Nanobody variants against a bacterial ribonuclease P protein

The target is the protein component of bacterial ribonuclease P: MSPLSWPRSRRLLASSRFTACYEQGRKFYTRHFVLFVLSRVDAGEGLRLGLTVSRKVGRAVRRNRIRRVLREFFRLHQEDIDRPFDIVVVPKRNLDPKTVDLALVEQEFPPVLSRVLREAPAAAHHERP

The starting nanobody, numbered sequentially along its chain, is: ELQLVESGGGLVQAGGSLTVSCAASGFTFSVNRIHWSRQAPGKERELVATINIFLVKKYADTVKGRFTISRDNAKNTLYLQMNSLKPEDTAMYYCAREEPGYPTILYWGQGTQVTVSG

This is the structural model for those sequences.
């Protein structure tokens, strides 16, 4: 079996989709991040991820590290979040960019994502005829 | 060293209840998918219940409504509460950890025997 991949279809690319998440999505908070979660109606494949890491967070090397860590977390756990969600992740001002690693994200995100998955409108009963 | 140690098995009468536990060490429990499987004599090992890092639970059809999986990340412990036990539930019960990024690679405990009489 091949290792898990993160294809281009998992990436939120268009600015209009980021705007939709900000304006129509529900907000969820971790200690150091905000997640904007928008359910898609198109029954398209699973999760798509957008990252807004502004220049205020730090220099480019640190911003790229934050993006890489966040993508790795979602890549590793994508089968457990495989819902038609558009998710935009934004660091809060209180994030120290030097502290970001996979362990930080793995501590902060699962409790919030558990709530996202629990509170999202359930499909019809998972039992199928 | 990675260790998974099951406990709590035993002999129970049909219709009874039992909880088995799995104590984990040597890896970061809270961010691993862990599951219960079972193997009856002469049969292949079968998946019983899974719980992911977001606490989403899935069950084999043969145990739905009777078994409950849970995890306590503070204690690095996985649980399986088994109610309304049947003789067909008699098996060695194993916890297993999936290798992150490689879900077909499994690490197994030694197992705990559950025997349902009557």

Nothing here has been assayed; all structures and effects on binding are a model's predictions.

The first candidate carries N52D and L55E, and with these in place, predicted binding falls sharply. In the starting binder, N52 hydrogen-bonds to target D80 and L55 grazes target S114. The candidate has no reliable pose, so its contacts are unknown, though an aspartate beside D80 would plausibly be repelled.

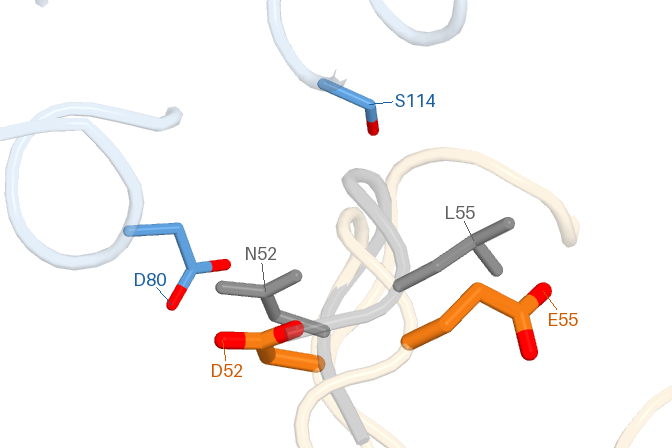
N52D and L55E beside target D80 and S114, with old side chains gray, new ones orange and target residues blue. The close-ups each come from a single predicted structure, whose polar contacts are dashed; the discussion ignores those that don't recur across predictions.

The pair T104G and I105N seems to enhance predicted affinity. Binder T104 rests against target M1, whereas G104 only brushes it, as does N105 where I105 had no lasting contact. Elsewhere, binder P100 now meets target L76 and binder P103 meets target L4, suggesting that CDR3 settles differently. The gain comes although target E79 loses its salt bridge with binder R33 and now lies near the like-charged binder E98. Both substitutions are carried forward.

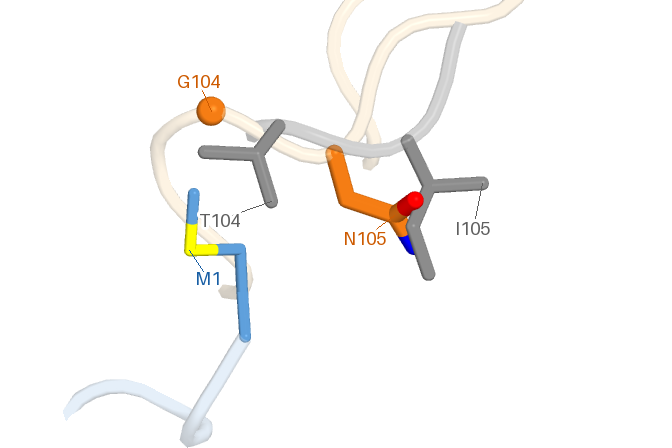
T104G and I105N beside target M1.

In this model, G101P with Y102T appears to leave the binder worse at binding the target. Binder G101 makes a backbone hydrogen bond with target L4. Proline, which has no amide hydrogen, lies against target L4 and L76 without that bond. Binder position 102 trades target S2 and P3 for E79, and the recently gained packing by P100 and P103 disappears.

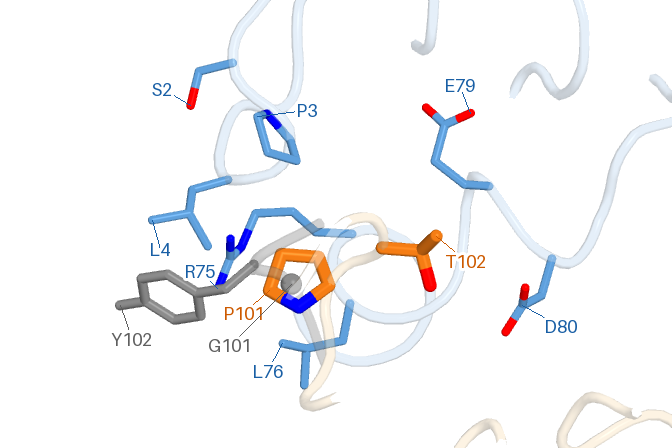
G101P and Y102T among target S2, P3, L4, L76 and E79.

The best design so far is next altered by N52P and G101E, and its predicted grip is greatly loosened. Binder N52 had lain against target D80, and binder G101 had bonded to target L4. No dependable pose emerges. Proline may distort CDR2, or glutamate may fit poorly where there was no side chain.

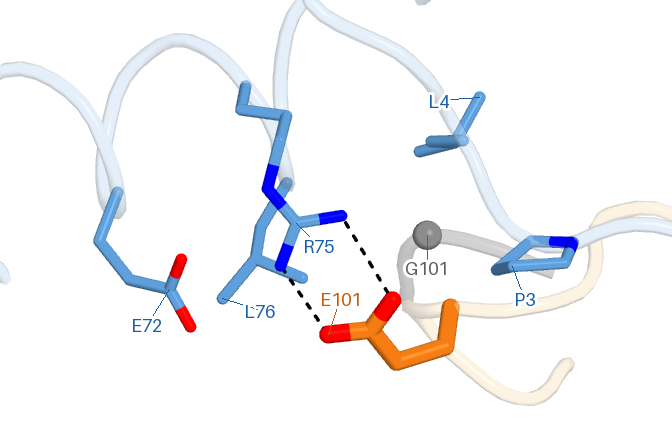
G101E near target P3, L4, R75 and L76.

Following F54Q and V56F, the target is expected to be bound far worse than by the best design so far. Binder F54 nestles among target F73, H77, D80, I81, P110, L113, S114 and L117, while binder V56 skims L117. The candidate cannot be placed with confidence. Polar glutamine probably fills this largely hydrophobic pocket badly, though the added bulk at 56 may contribute.

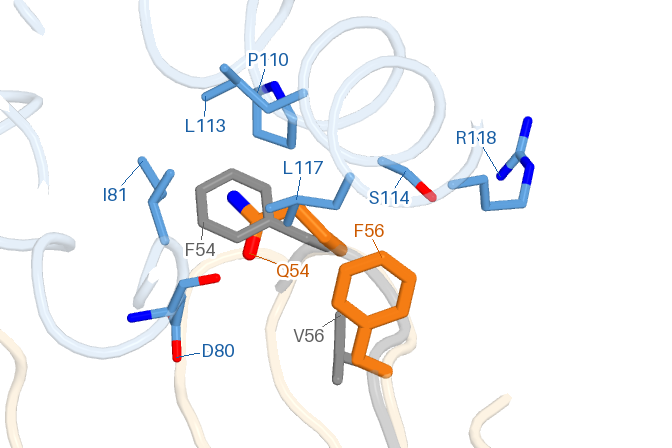
F54Q and V56F near target I81, P110, L113, S114 and L117.

If the binder is given N52R and I53S, it is predicted to bind much less strongly. The original residues lean on target D80 and H77 respectively. Arginine might seem a natural partner for D80, but no trustworthy pose results. It may be too long for the space, and serine offers H77 less surface than isoleucine does.

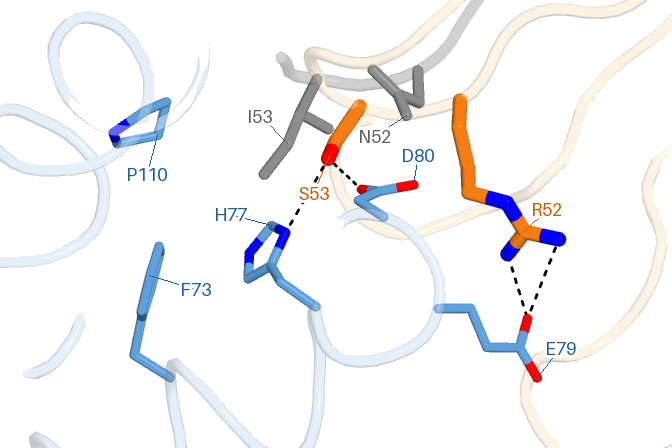
N52R and I53S near target F73, H77, E79 and D80.

With Y102R and G104I in place, modelled binding falls. Binder Y102 covers target S2 and P3, whereas arginine only just reaches target L4. Binder I104 finds no stable partner, and G101 loses its backbone bond. Either the missing ring or a stiffer residue at 104 could unsettle the loop.

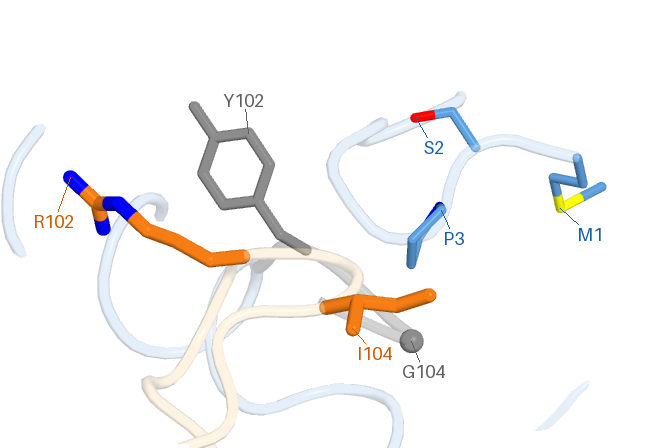
Y102R and G104I beside target M1, S2 and P3.

The pair P100W and N105F seems to diminish predicted affinity greatly. Binder P100 had rested on target L76, with binder N105 lightly touching target M1, and the candidate has no convincing bound position. Two large aromatics may crowd this region, or the loop may need the shape that proline imposes.

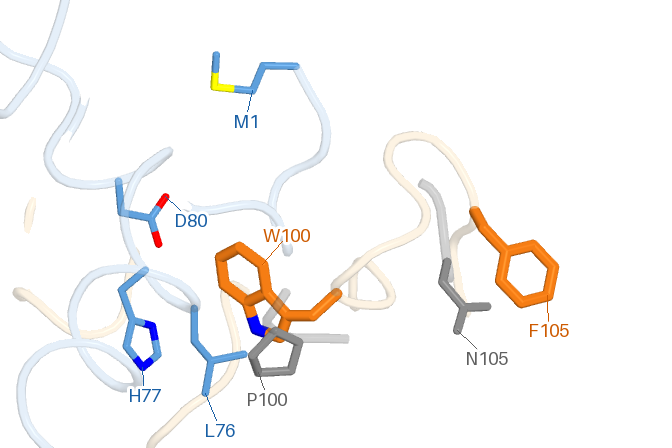
P100W and N105F near target M1, L76, H77 and D80.

In this model, N52Y with I53N appears to leave the binder far worse at binding the target. The residues facing target D80 and H77 are again replaced together, and again the pose is too uncertain to read. A bulky ring at 52 and a loss of hydrophobic surface at 53 are both possible causes.

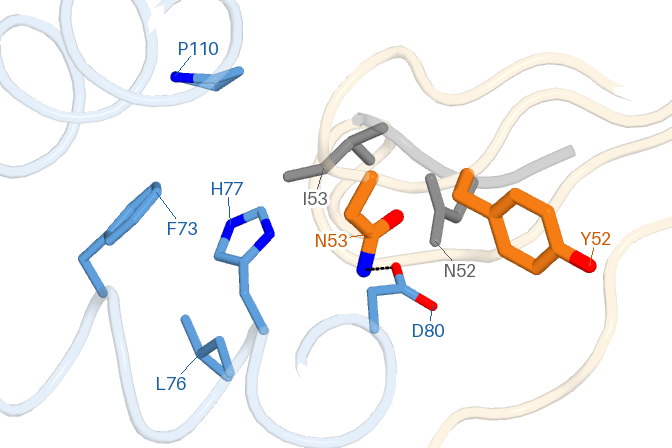
N52Y and I53N near target F73, H77 and D80.

The binder is altered by F54Y and Y102M, and its computed grip is much loosened, with no reliable pose. Tyrosine adds only a hydroxyl, but the pocket around target F73 and L113 may have neither room nor a partner for it. Methionine also removes the ring that lay on target S2 and P3, so the effects cannot be separated.

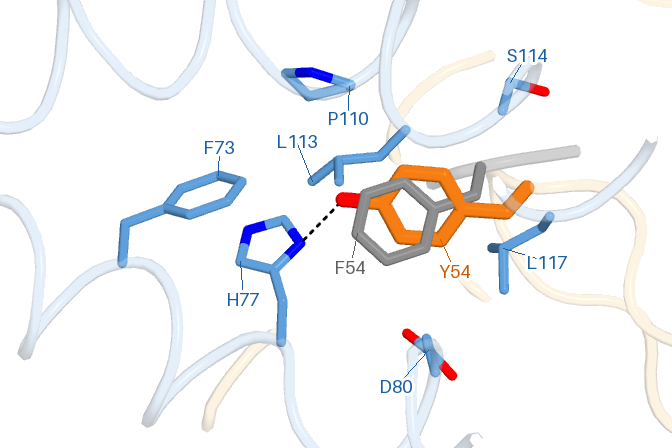
F54Y among target F73, H77, P110, L113 and L117.

Following F54I and P100Y, the target is predicted to be bound far worse than by the best design so far. No new contacts can be trusted. Isoleucine is hydrophobic but may not fill the pocket as a flat phenyl ring does, while tyrosine replaces the compact proline that sat on target L76.

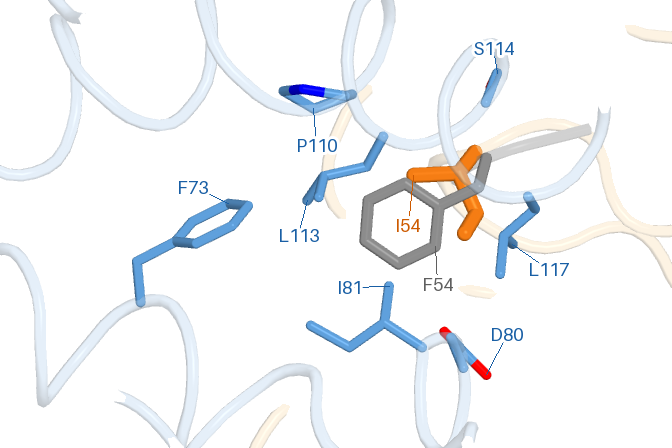
F54I among target F73, I81, P110, L113 and L117.

If the binder receives N32H and Y102D, it is expected to bind less strongly. Binder position 32 has no persistent contact before or after. D102 gives up the tyrosine's hold on target S2 and P3, and binder G101 and P103 both lose their contacts with target L4. This points toward position 102, although an indirect effect of H32 remains possible.

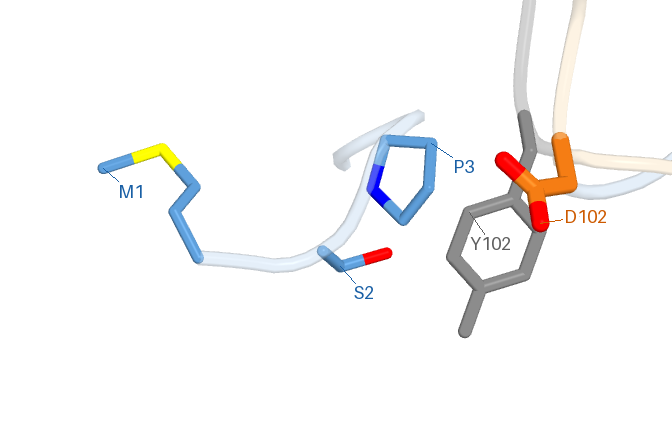
Y102D beside target M1, S2 and P3.

With F54Y and Y102D in place, predicted binding falls steeply. The rings that met the target's pocket and its N-terminus both change, and no credible pose remains. Y102D did less harm alongside N32H, which strengthens the inference that a hydroxyl at binder position 54 is costly.

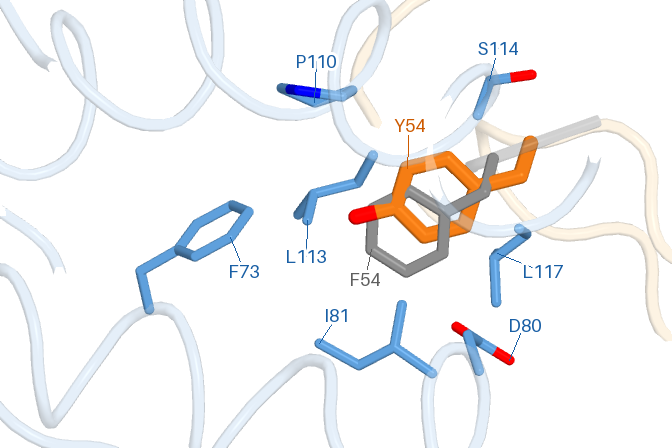
F54Y among target F73, D80, I81, L113 and S114.

The pair V31L and R33K seems to enhance predicted affinity. Binder L31 lies against target E106, as valine did. Binder R33 only grazes target D80 in the best design so far, whereas K33 forms a salt bridge with it. That charge pair is a likely contributor, though leucine's extra reach may also help. Both substitutions are carried forward.

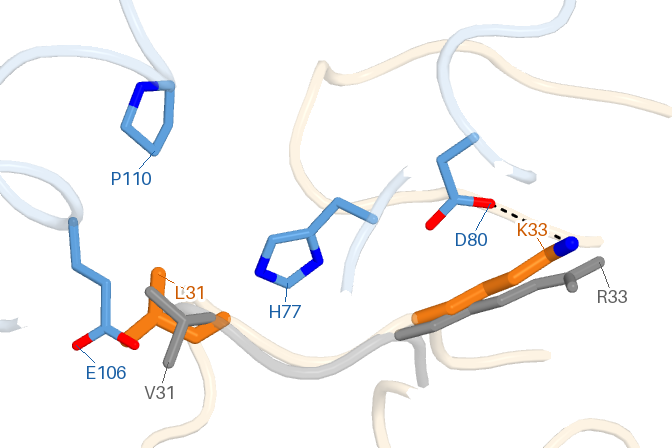
V31L and R33K near target H77, D80, E106 and P110.

In this model, G104P with N105I appears to leave the updated binder far worse at binding the target. Binder N105 had settled against target M1, with G104 brushing it, and neither replacement keeps a contact. Binder G101 also loses its bond to target L4, and binder P100 leaves target H77. Proline may forbid a loop shape that glycine allows.

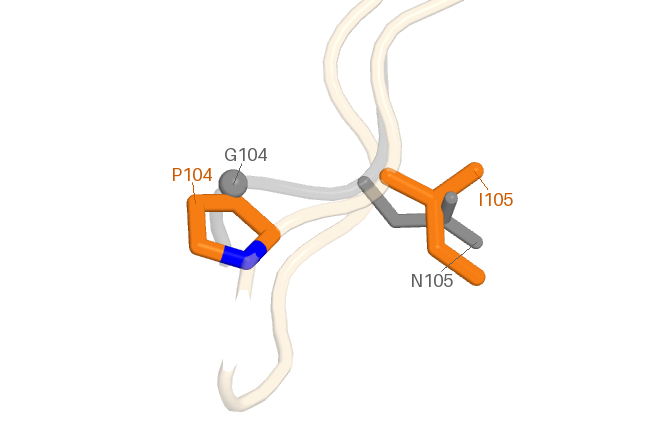
G104P and N105I, with the old binder overlaid on the new pose and no target residue drawn.

The binder is altered by Y102I and P103E, and its predicted grip is greatly loosened. Binder Y102 had spanned target M1, S2 and P3, but isoleucine holds none of them. Binder P103 had rested on target L4 and E79, whereas glutamate puts a negative charge near E79, where repulsion is likely. Target L76 also loses its contacts with binder P100 and G101.

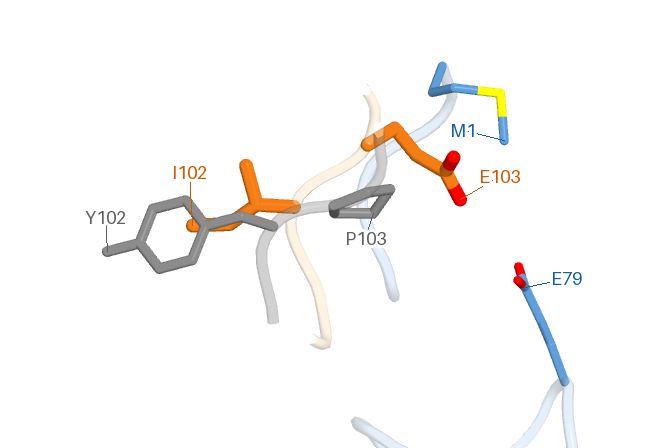
Y102I and P103E near target M1 and E79, with the old binder overlaid on the new pose.

The best design overall carries V31L, R33K, T104G and I105N. It is predicted to bind far better than the starting design, with moderate confidence in the modelled interface. Its sequence is: ELQLVESGGGLVQAGGSLTVSCAASGFTFSLNKIHWSRQAPGKERELVATINIFLVKKYADTVKGRFTISRDNAKNTLYLQMNSLKPEDTAMYYCAREEPGYPGNLYWGQGTQVTVSG

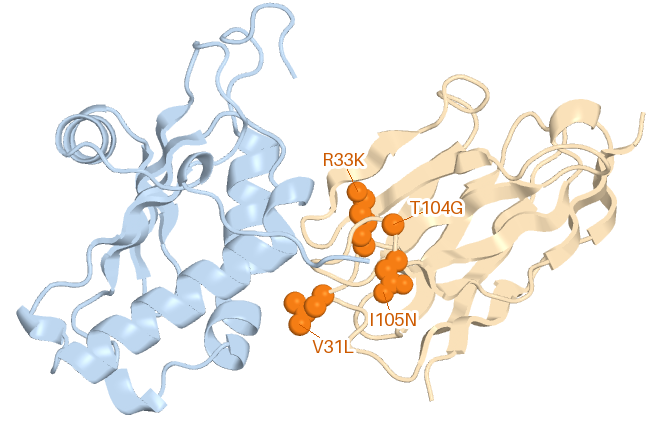
The whole final complex, with the target pale blue, the binder pale orange and side chains that differ from the start as orange spheres.

The predictions favor a binder anchored by phenylalanine at 54, in the pocket lined by target F73, I81, P110, L113 and L117. Beside it, they favor a small, neutral asparagine at 52 against target D80 and a hydrophobic isoleucine at 53 against target H77. Binder lysines at 33 and 58 pair with target D80 and D82, and binder L31 meets target E106. In CDR3, they favor prolines at 100 and 103, glycines at 101 and 104, tyrosine at 102 and asparagine at 105, which together fit the loop against target M1 to L4 and L76.

They disfavor acidic substitutions facing target E79 and D80, polar or non-aromatic replacements at 54, bulky residues at 52 or 100, and loss of the CDR3 glycines or the Y102 ring. Every candidate changes two residues, so each single-position preference remains an inference.